# Fitting a minibinder to ZapA

How does a small protein hold on to a surface that is partly oily and partly charged? That was the problem posed by this site on the cell division protein ZapA from Nitrososphaerota. Aromatic and aliphatic side chains lay among acidic ones, beside a loop offering backbone hydrogen bonds.

The target sequence: MIKEKIKVNNRSYDISLNEQTQMYAMKLRRLYQQSYSDMDSFDEVSSEISSTISNLLKHAASPEVREDDMDGVIQQILKMYEKSVKK

The starting binder, 91 residues long: NSEDQEEIKEKVIILANKLRFILEKGIKIPFLSILQMAETILKLIKKLPPPIRKILKEEFREVFPLVNKARDKFMRKVNGEEDADDEEEEN

Here is the predicted structure of the unmutated complex.
């Protein structure tokens, strides 16, 4: 399990990555790496992106992530995940 | 009903033009906000009759290369700043 305290927009969040949440982080990275060529191709992935973000933030971050902070928290989680897989 | 369809069409046009403007001018907003705007537009377009839906999808097709560019910028902070941020946060 990987644990860090992060600060986004002057708010502190405790991040915990276990095996399940690392899986969500990996999946989100893959979804973000896809190319979105039009509305139809985006439709194919948009709900999966949304559900993956919801699951990731719900299980990995405390307290509940404010909407304004979600981008920054996701970036920090993806950084934590990338650091973990390098080892 | 037809009054609801007209309201939906107007909302699609307003949101899509706003998203295009933001992306074309390079206005800094969270990438999640860009994705949410695109998803909202898509959901609204799906409520419209197929002929109108096709027209609106074609009108806003060019937005997606710009969305991909914004995604690349978002991920650069994840990838490009990883080593520097790791050192600072661990200390």
């Amino acid at each position: 399990m990987i644990k860090e305290k992060i600060k986004v927009n002057n708010r502190s969040y405790d991040i915990s990555l276990n095996e399940q949440t690392q899986m969500y982080a990996m999946k989100l990275r893959r979804l973000y790496q896809q190319s979105y060529s039009d509305m139809d191709s985006f439709d194919e992935v948009s709900s999966e992106i949304s559900s993956t973000i919801s699951n990731l933030l719900k299980h990995a971050a405390s307290p509940e992530v404010r909407e304004d902070d979600m981008d920054g928290v996701i970036q920090q989680i993806l950084k934590m995940y990338e650091k973990s897989v390098k080892k | 009903n037809s009054e609801d369809q007209e309201e939906i069409k107007e909302k699609v046009i307003i949101l899509a033009n706003k998203l295009r403007f933001i992306l074309e001018k390079g206005i800094k907003i969270p990438f999640l906000s860009i994705l949410q705007m695109a998803e909202t537009i898509l959901k609204l377009i799906k409520k419209l009759p197929p002929p109108i839906r096709k027209i609106l999808k074609e009108e806003f097709r060019e937005v997606f290369p710009l969305v991909n560019k914004a995604r690349d910028k978002f991920m650069r902070k994840v990838n490009g700043e990883e080593d520097a941020d790791d050192e600072e946060e661990e200390n």

The binder met this surface mainly with its second and third helices. Every structure and effect here was computed, by modelling the complexes and comparing their interfaces, and none was measured. Each mutant was built on the current lead, the best design up to that point, and judged against it.

## V78Q + E82Q

Predicted binding was sharply reduced by V78Q + E82Q. The binder's Val78 had rested against target Gln75 and Leu78, while its Glu82 had no stable contact. The mutant could not be placed with confidence, so its contacts offered no explanation.

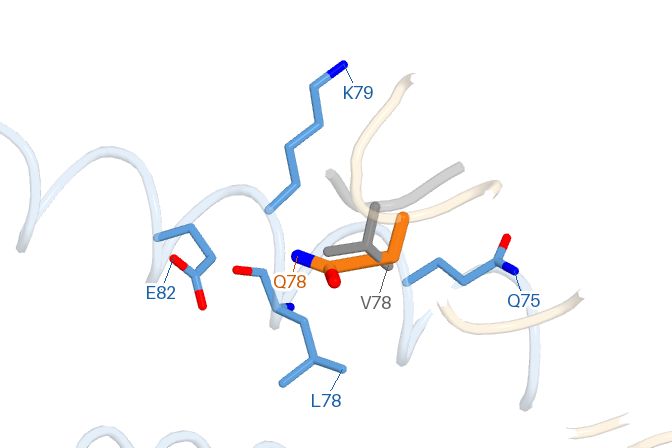
V78Q near target Gln75 and Leu78, with the old side chain gray, the new one orange and target residues blue. Throughout, dashed lines are the polar contacts of just the one model drawn; the text goes by what most predictions agree on, which may be fewer bonds.

## V78T + E82A

V78T + E82A was predicted to weaken binding. Threonine kept valine's partners, target Gln75 and Leu78, and the binder's Ala82 stayed clear of the target. A hydroxyl may have suited the leucine less well than a methyl, but neither swap was tested alone.

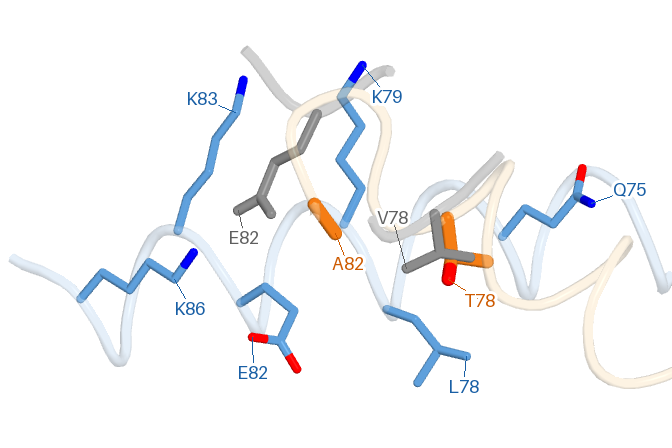
V78T + E82A, with target Gln75, Leu78, Lys79 and Glu82.

## N68Q

N68Q was predicted to be neutral. The binder's Asn68 had lain against target Tyr36 and hydrogen-bonded to its backbone. The longer glutamine reached the backbone of Ser37 too, but gave up the packing, and binder Arg71 lost its bond to target Gln34. Gains and losses apparently balanced.

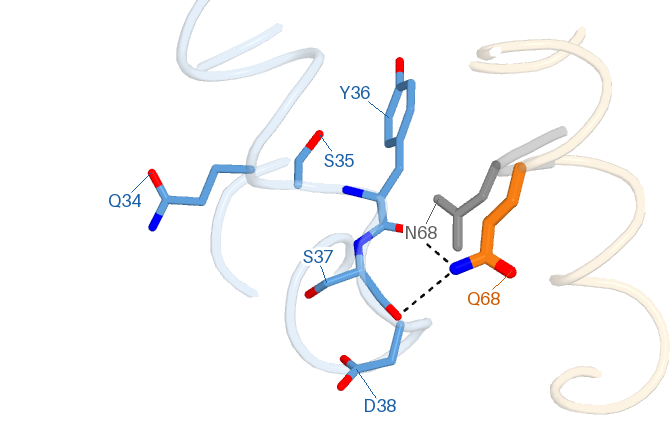
N68Q beside target Tyr36 and Ser37.

## D85L

With D85L, predicted binding was essentially unchanged. Neither aspartate nor leucine engaged the target from this binder loop, which probably explained the indifference.

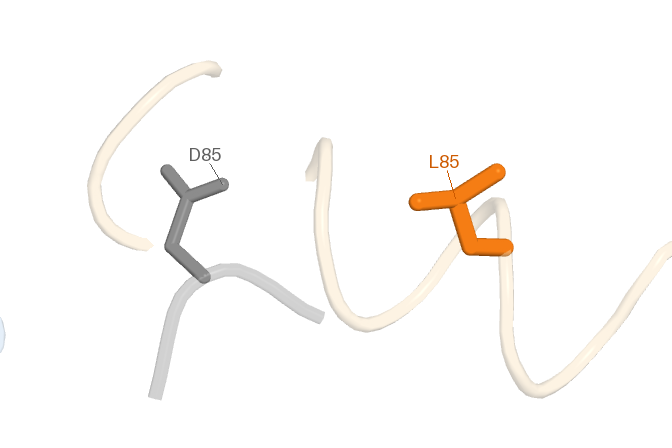
D85L, with the old binder laid onto the new pose and no target residue close enough to draw.

## F64Y

F64Y made predicted binding weaker. The binder's Phe64 had nestled against target Tyr36, Ser37, Asp38, Met39 and Phe42. Tyrosine kept them all and hydrogen-bonded to the Met39 backbone. However, binder Leu32 lost its backbone bond to target Asp71, and binder Lys57 its salt bridge to target Asp40. Accommodating the hydroxyl seemed to cost more than it returned.

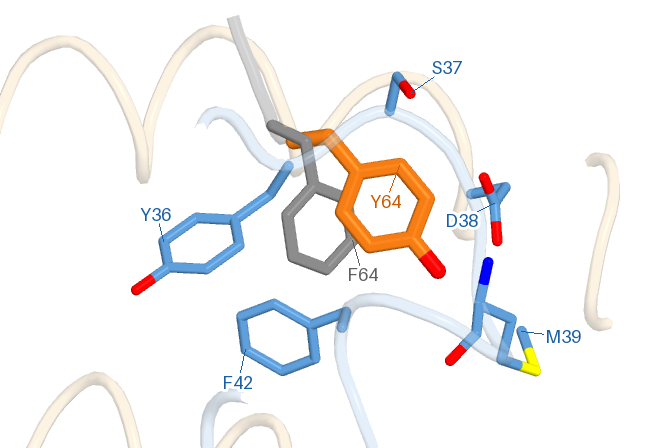
F64Y among target Tyr36, Ser37, Asp38, Met39 and Phe42.

## N79M

The swap N79M was predicted to be deleterious. The binder's Asn79 had hydrogen-bonded to target Arg29, whereas methionine merely grazed target Glu82. Binder Glu39 also ended up near the like charge of target Asp43. Either change could have contributed.

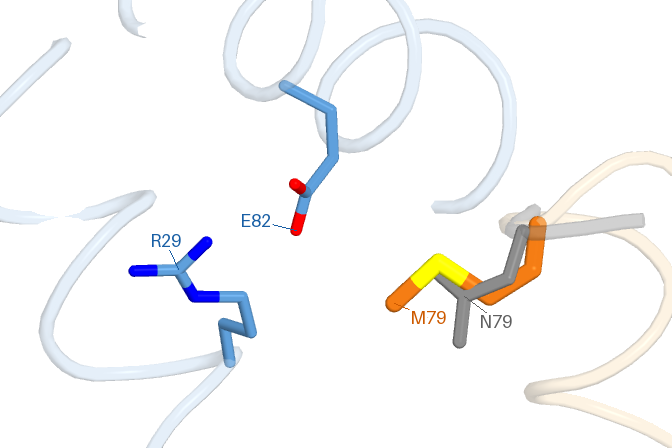
N79M, with target Arg29 and Glu82.

## R71Y + V78H

Predicted binding was reduced for R71Y + V78H. The binder's Arg71 had donated hydrogen bonds to the backbone of target Tyr32 and Gln34; tyrosine kept only the packing on Tyr32. Histidine retained valine's partners, but the whole pose shifted. The missing bonds were a plausible cause, though not an isolated one.

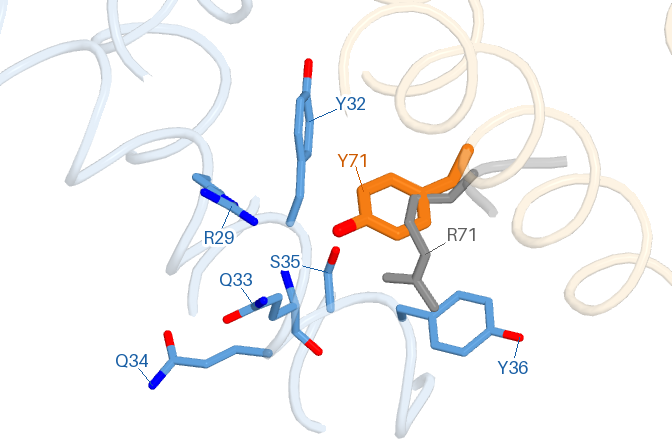
R71Y near target Tyr32, Gln34 and Tyr36.

## L42V

L42V was predicted to strengthen binding. Like leucine, the binder's new valine touched target Met39 and Asp43. What changed was its neighborhood: binder Ile45 now reached Met39, and binder Lys46 settled against Asp43. The shorter side chain may have let the second helix sit closer. This mutant became the current lead, and Val42 was carried forward.

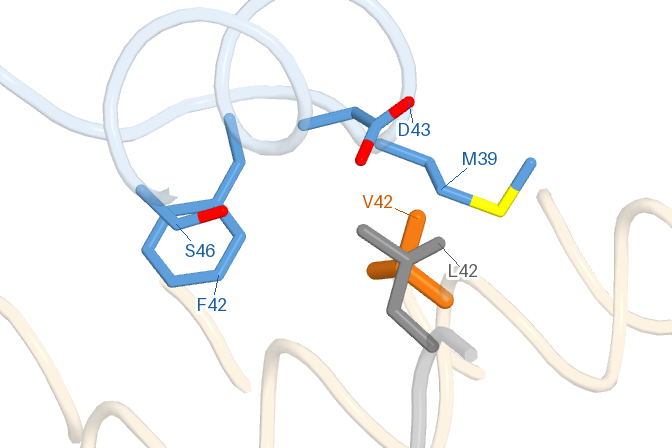
L42V facing target Met39, Phe42 and Asp43.

## L35F

For L35F, predicted binding was weaker. The binder's Leu35 had touched target Phe42 and Ile49, and phenylalanine added Tyr32 and Tyr36. Yet binder Lys46 no longer lay against target Asp43. The ring perhaps nudged the helix away, so that more neighbors did not mean a better fit.

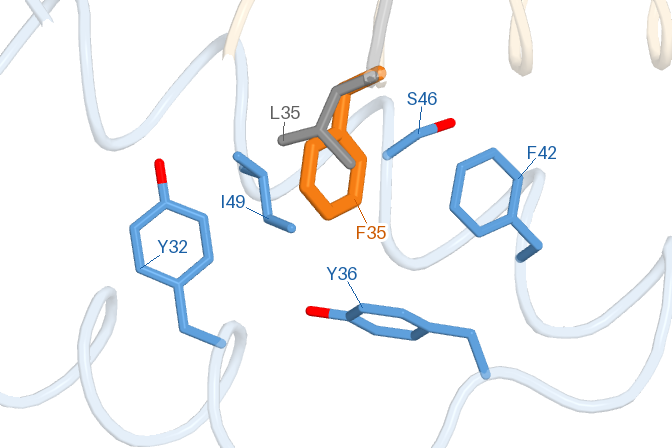
L35F among target Tyr32, Tyr36, Phe42 and Ile49.

## A38F

A38F was predicted to be strongly deleterious. The binder's Ala38 had set its methyl against target Phe42. Phenylalanine reached Met39 as well, while binder Val67 lost touch with target Tyr36. These modest changes hardly explained so large an effect, but crowding in a space suited to alanine was a reasonable inference.

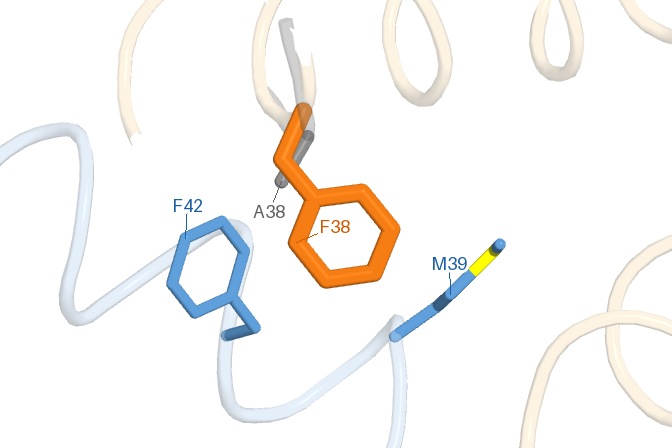
A38F against target Met39 and Phe42.

## V42F + K43Y

Predicted binding was much weaker with V42F + K43Y. The binder's new ring added target Phe42 to valine's partners, but binder Lys46 lost its packing on target Asp43. Binder Lys43 had only brushed that aspartate, and tyrosine found no lasting partner. Excess bulk at position 42 would fit the earlier valine result, although removing a positive charge near an acid could also have mattered.

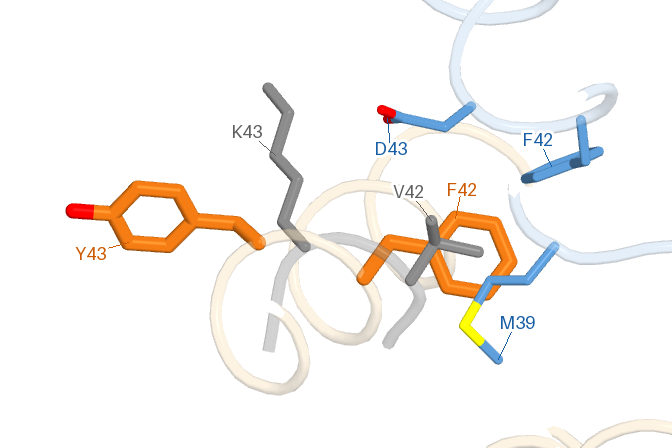
V42F + K43Y, with target Met39, Phe42 and Asp43.

## R71M + M75F

Together, R71M + M75F reduced predicted binding. At binder position 71, methionine kept contact with target Tyr32 and Tyr36 and added Ile49, but could not make arginine's hydrogen bonds. At binder position 75, phenylalanine added target Leu78 to Tyr32. The extra nonpolar contact apparently failed to compensate, though the swaps could not be separated.

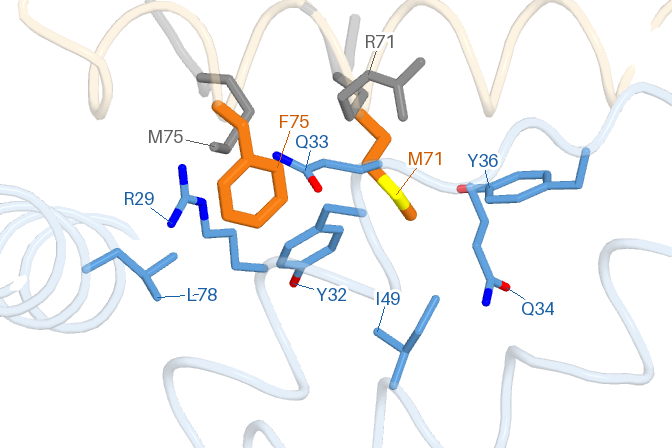
R71M + M75F near target Tyr32, Tyr36, Ile49 and Leu78.

## V42E + M75Q

V42E + M75Q was predicted to weaken binding severely. No reliable pose emerged, so any explanation was tentative. Glutamate would have put a negative charge where the binder's Val42 met target Met39 and Asp43, and glutamine a polar amide where its Met75 met target Tyr32.

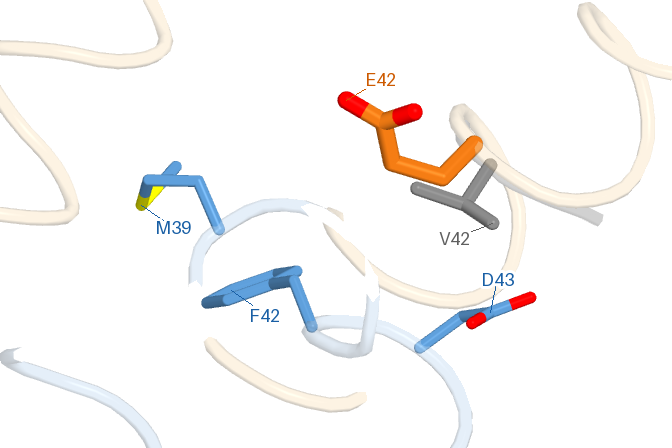
V42E near target Met39, Phe42 and Asp43.

## R71A + F74M

The pair R71A + F74M was predicted to be deleterious. Alanine lost the binder arginine's hydrogen bonds and scarcely reached target Tyr32. Methionine kept the packing of binder Phe74 on target Tyr32, Asp71, Ile74 and Gln75, but the backbone hydrogen bond with Gln75 disappeared. Binder Leu32 also let go of target Met70 and Asp71. Either swap might have loosened this end of the interface.

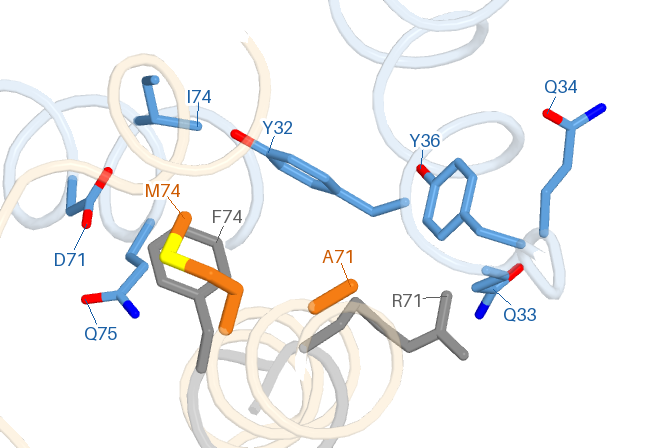
R71A + F74M, with target Tyr32, Gln34, Asp71, Ile74 and Gln75.

## F60Q + N68Q

Predicted binding was improved by F60Q + N68Q. The binder's Phe60 had no persistent target contact in the current lead, and neither did its replacement. Binder Gln68 extended asparagine's packing and backbone hydrogen bonding from target Tyr36 to Ser37. Binder Pro65 also reached Ser37, and binder Val42 met target Phe42.

Since N68Q alone had been neutral in the starting design, the gain may have depended on F60Q, on Val42 or on the combination. Both swaps were carried forward in the new current lead.

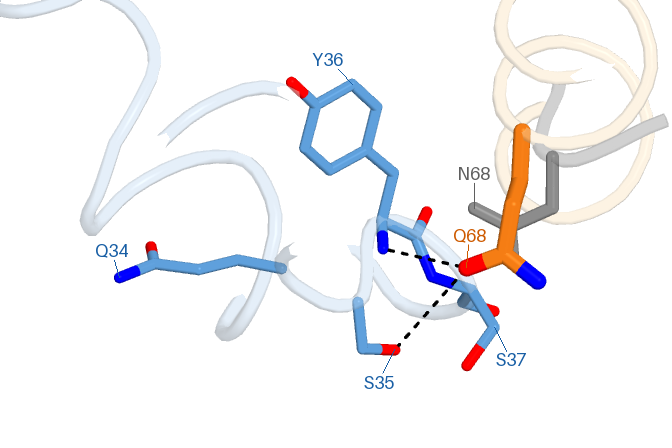
N68Q beside target Tyr36 and Ser37, in the mutant that also carried F60Q.

## L32F

L32F left predicted binding about the same. The binder's Leu32 had lain against target Ile53, Met70 and Ile74. Phenylalanine lost Ile74 but kept the others, along with the backbone hydrogen bond to target Asp71. This patch seemed to accept either hydrophobic shape, and leucine stayed.

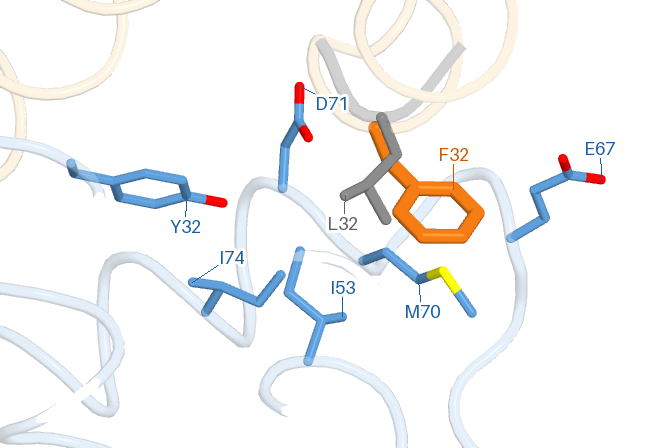
L32F near target Ile53, Met70, Asp71 and Ile74.

## What this surface asked of a binder

The best design overall carried L42V + F60Q + N68Q. Its predicted binding was much stronger than that of the start, and its interface was modelled with confidence.

Its sequence: NSEDQEEIKEKVIILANKLRFILEKGIKIPFLSILQMAETIVKLIKKLPPPIRKILKEEQREVFPLVQKARDKFMRKVNGEEDADDEEEEN

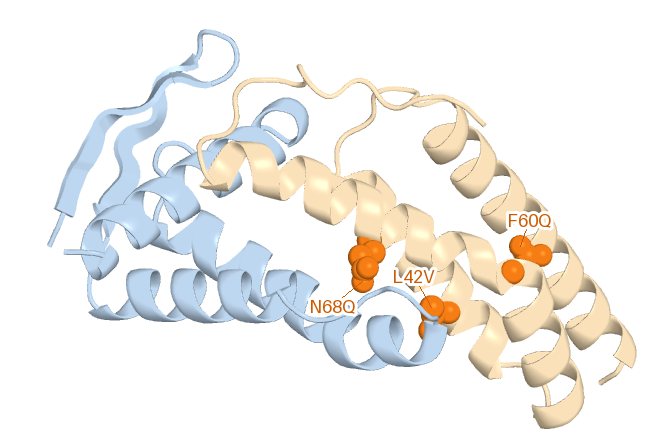
The whole final complex, with the target pale blue, the binder pale orange and side chains that differ from the start as orange spheres.

Around target Met39 and Phe42, the predictions favored nonpolar side chains of restrained size: the binder's Leu35, Ala38 and Val42, alongside an unmodified ring at Phe64. The binder's Phe74, Met75 and Val78 covered the patch formed by target Tyr32, Ile74, Gln75 and Leu78, while binder position 32 accepted leucine or phenylalanine.

Along the target backbone from Tyr32 to Ser37, the predictions favored hydrogen-bond donors, namely binder Arg71 and Gln68, although the evidence for both came from paired swaps. Binder Lys46 and Lys57 answered target Asp43 and Asp40, and asparagine was preferred to methionine at binder position 79.

The predictions argued against aromatic bulk at binder positions 35 and 38, and against a hydroxyl on the ring at 64. Less directly, they discouraged bulk or negative charge at 42, polar replacements at 78 and the loss of Arg71. On this surface, they favored a close fit that preserved the polar contacts over simply adding hydrophobic area.